# Substitutions in a minibinder against a Marinomonas lipocalin-like protein

The target is a lipocalin-like domain-containing protein from Marinomonas, and the sequence used may be one domain of it.

Target sequence: MNKLIGVGVLSVALSSGVQAAGVDFDGKWVLQDADSTQAKLDEAVENVAKEMNFFIRALARPVLKKQTQICNLWLLGLQEIQFQWQCDDAEADTISVTAKSDLLKVDEEDVEIFGTYQQTNDSVVVILESERGKRTNTWKQVGENELLYTAKLESEKLPTPLTWSLTYKK

Starting binder, 76 residues: MVSKEEIFDYLSKKLDMSRIKKVTKMNDEDNDLVFIRYKDENGKYKHYGVAFINGNAALAELEAPYEADGEIIYEK

The two are predicted to dock like this:
């Protein structure tokens, strides 16, 4: 049922999709308003944690805070038939632009991580899904050289999704 | 501040100690937090947390591994 062929994707990549008639995600995006960022993320964590009982809340705060780890820099790139994203100096991640619940990797605890790539005129979405939960990463161009990064974390153990947004400039 | 002995005493009542792979202790102001990497009877990794607050304790299963920045007090 999957009619997409890697050859077709390669042809698009080779034909100068350089294009990017709409959005140019490639490059280095720098976090704006760093001084207020931690408070915003702490509020996001508290909005989820306040729905938990007293003891679980104490455990949840550091766990959720780790999930909201701030990237001061996003390095983004669409290279031929794959999209690459990198937070600061961490190892870069990649996904095929044709990925649709494709197995991306198996971690050290044998957890399978599946990825889906989506692109619109102004955004790229990478959905990472496993038995432990679902993380939706959205990079949306919202102005000239301005990028809105939104993350959404969902799992069975969370009473409500953990969501946060940060603005970056090129 | 809970001791290692108190922590392992609590865990022995809640979990199969032979299946614990790693125990990490973290102090968070007024709370002592403990994070456990566990391998269940089916060989599947599970992660637990314990909060010790004002002489009371509770255990919860966590959805994600927490590779705590605290002190590793057991690992095999």
């Amino acid at each position: 049922m999957n009619k997409l062929i890697g050859v077709g994707v390669l042809s698009v990549a080779l034909s100068s999709g350089v294009q990017a008639a709409g959005v140019d995600f490639d490059g280095k995006w720098v976090l704006q308003d760093a001084d207020s960022t931690q408070a915003k993320l702490d509020e996001a964590v508290e909005n989820v944690a306040k729905e938990m009982n007293f003891f679980i809340r104490a455990l949840a705060r550091p766990v959720l805070k780790k999930q909201t780890q701030i990237c001061n820099l996003w390095l983004l790139g669409l290279q031929e038939i794959q999209f690459q994203w990198q937070c600061d100096d961490a190892e870069a991640d990649t996904i095929s632009v044709t990925a649709k619940s494709d197995l991306l990797k198996v971690d050290e605890e044998d957890v399978e991580i599946f990825g889906t790539y989506q692109q619109t005129n102004d955004s790229v979405v990478v959905i990472l899904e496993s038995e432990r939960g679902k993380r939706t990463n959205t990079w949306k161009q919202v102005g000239e050289n301005e990028l809105l990064y939104t993350a959404k974390l969902e799992s069975e153990k969370l009473p409500t999704p953990l969501t946060w947004s940060l603005t970056y400039k090129k | 501040m809970v001791s290692k002995e108190e922590i392992f005493d609590y865990l022995s009542k809640k979990l199969d100690m032979s299946r614990i792979k790693k125990v990490t202790k973290m102090n968070d102001e007024d709370n002592d937090l403990v994070f456990i990497r566990y391998k269940d009877e089916n060989g599947k990794y599970k992660h637990y947390g314990v909060a010790f607050i004002n002489g009371n304790a509770a255990l919860a299963e966590l959805e994600a591994p927490y590779e705590a920045d605290g002190e590793i007090i057991y690992e095999k």

The site on the target includes a largely hydrophobic helical stretch from F54 to Q67. Nearby are the strand residue L153 and loops carrying E109, E131, R132, S155, K157 and L158. The binder faces this surface with its strands and adjoining loops.

All structures and effects here come from computational prediction, and none is measured. Each mutant is made from the working design, the best so far, and compared with it. Substitutions are always in the binder.

## The rim and the strands

D69→E appears inconsequential for predicted binding. In a binder loop, D69 forms a salt bridge with target K66, whereas the longer glutamate finds no stable partner. Losing the bridge at no evident cost suggests that it contributes little, as is common for exposed ion pairs. D69 stays.

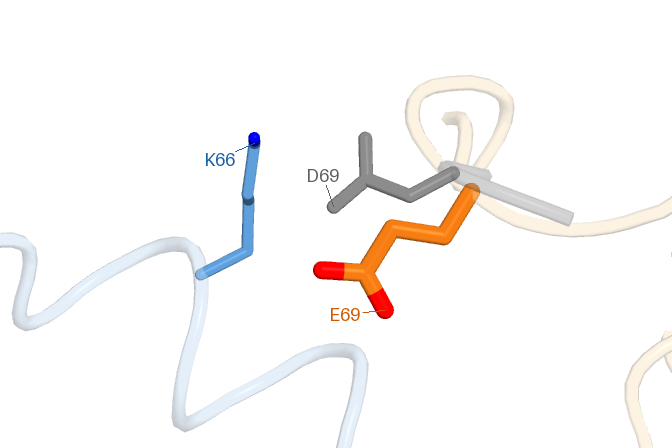
D69→E near target K66, with the old side chain in gray, the new one in orange and target residues in blue. Each close-up shows one of several predicted models, with close polar atoms joined by dashes; the text counts only contacts that most of the models share.

If A51→L is made, the binder is expected to bind the target worse. On the third strand, A51 rests against target L59, while leucine meets target F55 instead. Binder I53 and N56 lose their hold on that phenylalanine, and binder E61 parts from target K157. The larger side chain probably crowds a close fit and displaces its neighbours, so alanine is kept.

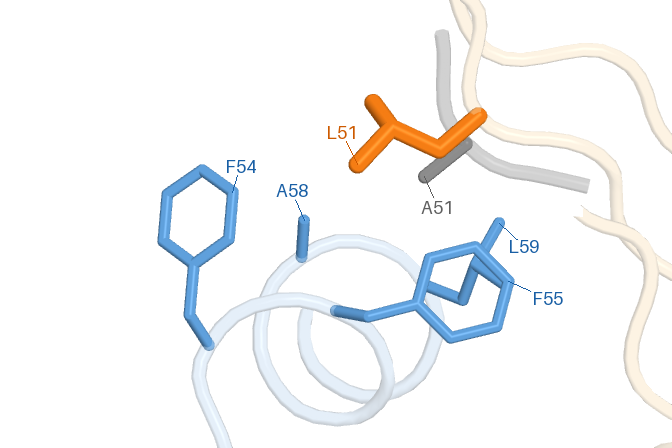
A51→L with target F54, F55, A58 and L59.

With E61→Q, predicted binding is likely to be comparable. Both residues lie against target K157 from the fourth strand. Glutamine keeps the shape of glutamate without its charge, so the charge seems unimportant here. The working design is unchanged.

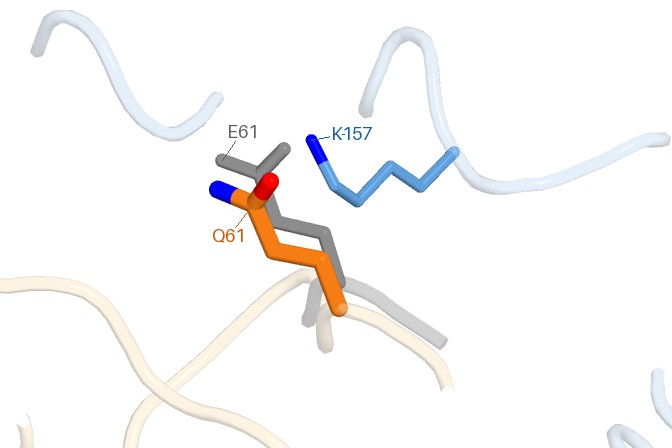
E61→Q beside target K157.

N56→K, compared with the working design, is predicted to enhance affinity. This fourth-strand position touches target F55 before and after. Lysine could lay its long aliphatic stem along the ring or bring its charge near the aromatic face, but the contacts alone do not explain the gain. K56 is carried forward.

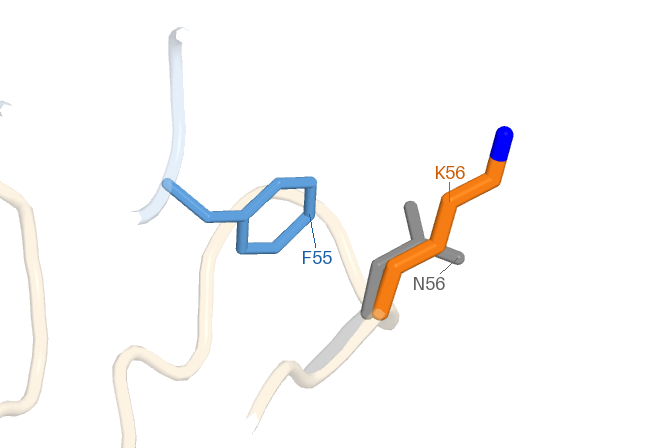
N56→K beside target F55.

## The loops and their neighbours

N31→D and E63→F together appear strongly beneficial to predicted binding. Loop position 31 only grazes target A58 in either form. At loop position 63, glutamate lies against target S155 and K157, while phenylalanine reaches target V63, L64, Q67, L153, K157 and L158. The ring thus spans a mostly nonpolar patch between the target's helix and the segment around L153. Burial there is a plausible cause, although this mutant cannot separate the two substitutions. Both enter the working design.

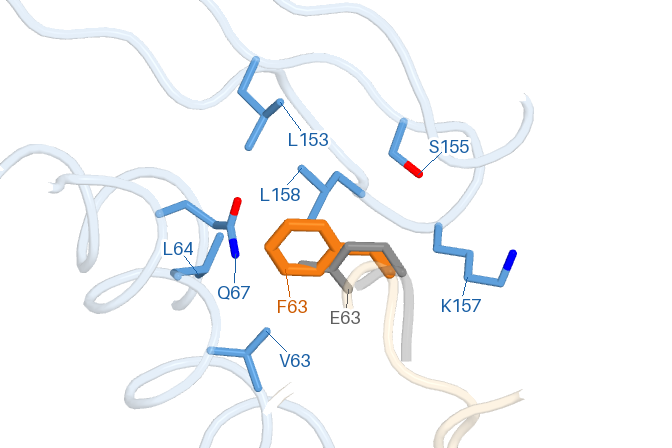
E63→F among target V63, L64, Q67, L153, S155, K157 and L158.

If Y45→F is made, the binder is predicted to bind about equally well. Either ring sits against target E109 from the third strand, which suggests that the tyrosine hydroxyl adds little. Y45 remains.

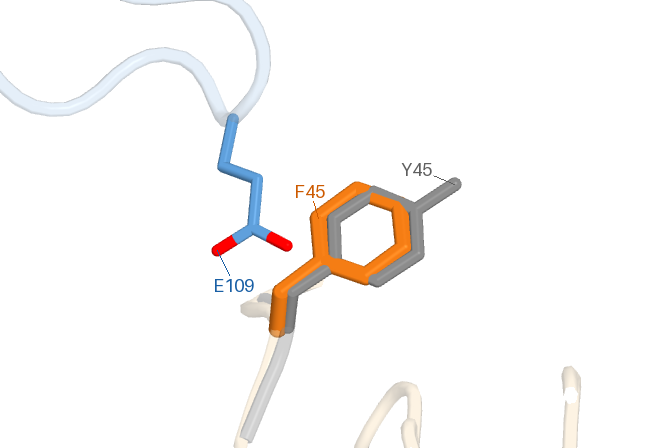
Y45→F beside target E109.

With the reversion F63→E, predicted binding is likely to be far poorer. Glutamate still touches target K157 and L158 but gives up V63, L64, Q67 and L153. Because binder D31 is still present, this mutant isolates position 63 and points to phenylalanine as the main source of the earlier gain. A carboxylate is costly to strip of water and is a poor match for leucine and valine. F63 is retained.

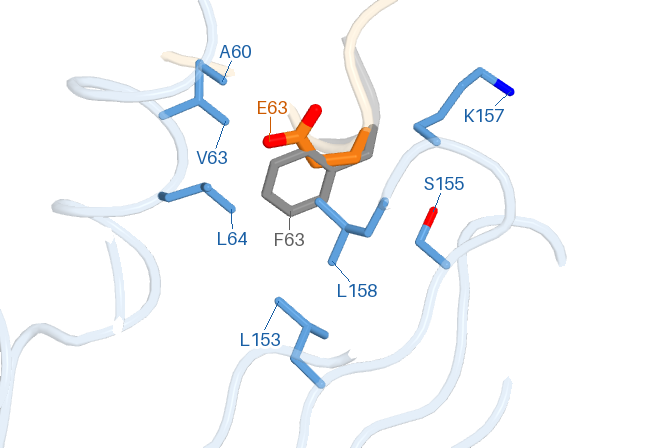
F63→E with target A60, V63, L64, L153, S155, K157 and L158.

L62→S with F63→E is predicted to reduce affinity sharply. Binder L62 packs against target V63, which the small, polar serine hardly reaches. Binder E63 keeps only target K157 and sits near the like charge of target E156. A salt bridge from binder D69 to target K66 forms without rescuing the mutant. Since F63→E alone causes a large drop, the cost of the serine is unknown. Neither is kept.

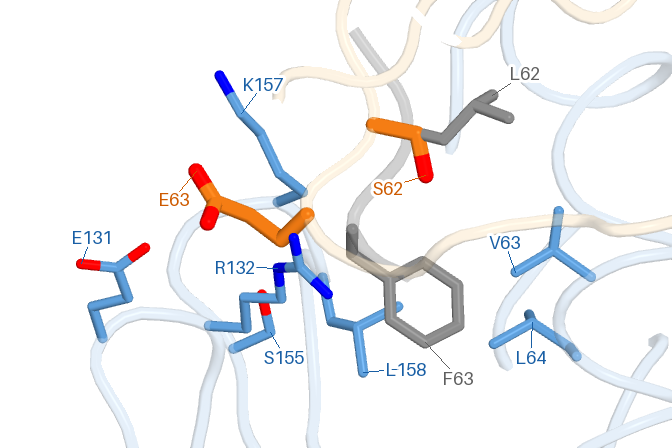
F63→E and L62→S with target V63, L64, E131, R132, S155, K157 and L158.

Y66→F appears to make no real difference to predicted binding. Both rings extend from the binder loop onto target P62, V63 and K66. The packing evidently does not need the hydroxyl, and the working design keeps Y66.

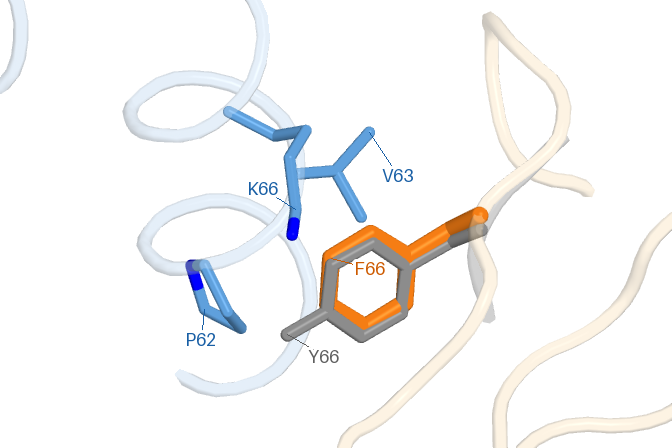
Y66→F against target P62, V63 and K66.

## Facing the target's helical stretch

If I53→V and L62→R are made, the binder is expected to bind far worse. On the third strand, the shorter valine still meets target F54 and F55. Arginine at 62 nearly loses the leucine's contact with target V63, and binder F35 comes away from target L59. A charge in place of nonpolar packing may unsettle the loop, and valine may fill its space less well, but their shares cannot be separated. Both are dropped.

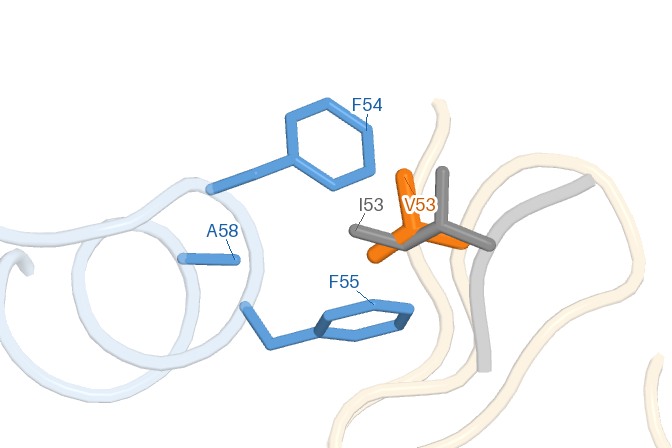
I53→V with target F54, F55 and A58.

With K44→N and F63→I, predicted binding is likely to be poorer. Asparagine on the third strand loses the lysine's salt bridge to target E131. Isoleucine touches target S155, K157 and L158 but misses V63, L64, Q67 and L153. Hydrophobicity alone may therefore be insufficient at 63, where a branched side chain lacks the ring's reach, though the lost bridge could also contribute. The working design stands.

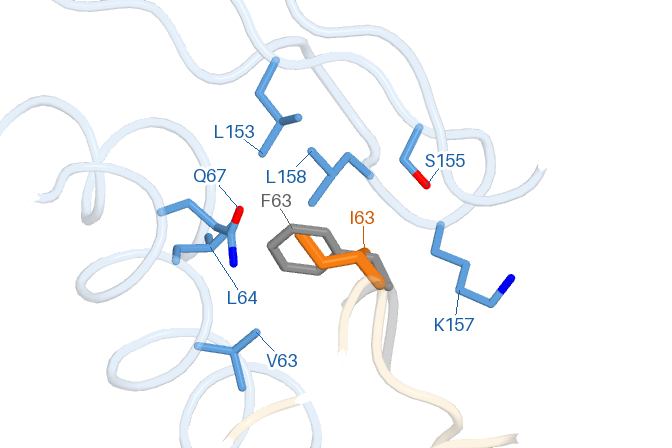
F63→I among target V63, L64, Q67, L153, S155, K157 and L158.

A60→F with Y66→L is predicted to lower affinity. On the fourth strand, A60 only brushes target I56 and L59, whereas phenylalanine presses on both and on target F55. Leucine at 66 keeps the tyrosine's partners, target P62, V63 and K66, but binder L62 loses target V63. The added bulk may shift the loop, or leucine may cover the helix less well than a ring. Neither explanation is tested alone, and neither substitution is adopted.

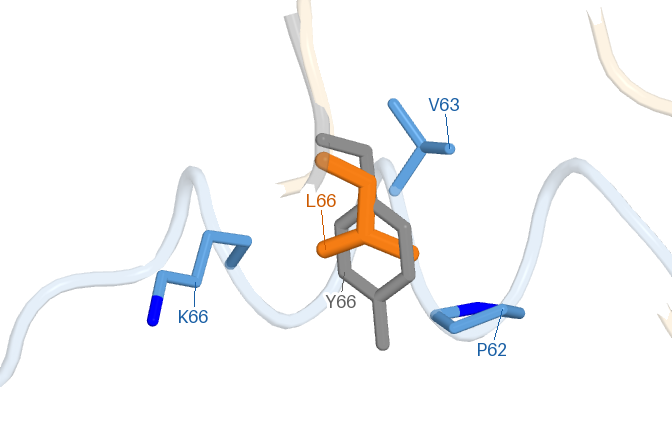
Y66→L against target P62, V63 and K66.

## Around the charged side chains

K44→R and Y45→D together appear neutral for predicted binding. Arginine preserves the salt bridge to target E131. Aspartate still touches target E109, now placing like charges close together, and binder F63 slips off target L153. This edge seems tolerant, perhaps because it is exposed to water, although opposing effects could be cancelling. K44 and Y45 stay.

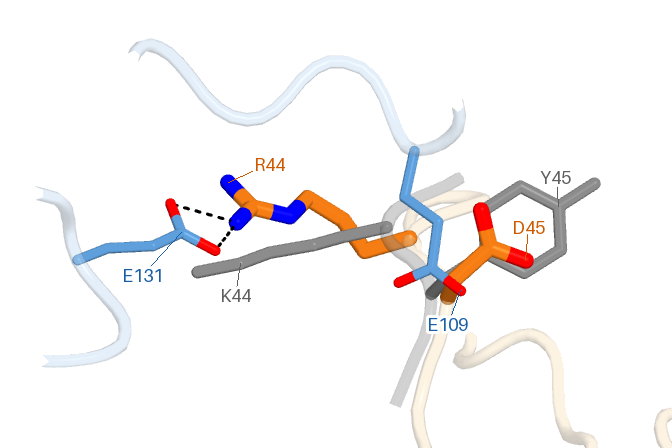
Y45→D and K44→R with target E109 and E131.

If Y66→D is made, the binder is predicted to bind worse. Aspartate remains against target P62 and V63 but loses target K66, forming no salt bridge despite the opposite charge. Given that phenylalanine is tolerated, the position seems to need a broad nonpolar surface, which a short carboxylate cannot supply. Y66 is kept.

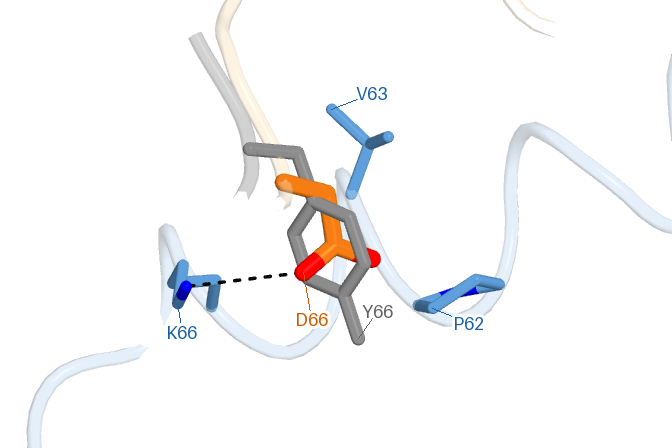
Y66→D with target P62, V63 and K66.

With K44→M, predicted binding is likely to be similar. Methionine has roughly the length of lysine but no charge, and the salt bridge to target E131 gives way to a faint contact. The bridge thus seems dispensable, which makes F63→I the likelier cause of the loss seen alongside K44→N. K44 remains.

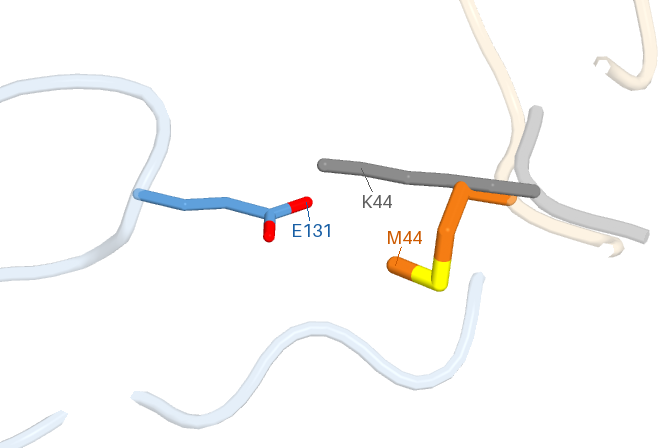
K44→M beside target E131.

## The resulting interface

The best design carries N31→D, N56→K and E63→F. It is predicted to bind far better than the starting binder, and its interface is modelled with confidence.

Final binder: MVSKEEIFDYLSKKLDMSRIKKVTKMNDEDDDLVFIRYKDENGKYKHYGVAFINGKAALAELFAPYEADGEIIYEK

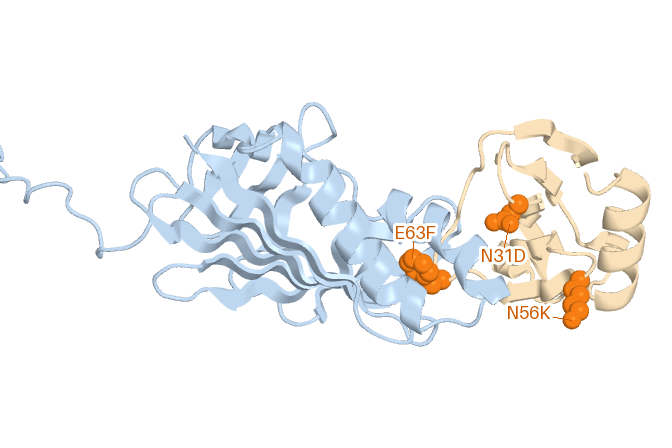
The whole final complex, with the target in pale blue, the binder in pale orange and side chains that differ from the start as orange spheres.

Above all, the predictions favor a large aromatic side chain at binder position 63, reaching target V63, L64, L153 and L158. They also favor a ring at binder 66 over target P62, V63 and K66, and lysine over asparagine at binder 56 beside target F55. Small A51 suits the close approach to target L59. Binder I53 and L62 are best left as they are, though they are changed only in paired substitutions.

The charged contacts of binder 44, 61 and 69 look adjustable. Binder R37 and H47 keep a salt bridge and a hydrogen bond to target E109, but their value is untested. The predictions argue against acidic residues at binder 63 and 66, against extra bulk at 51 and, less certainly, against bulk at 60 or a charge at 62.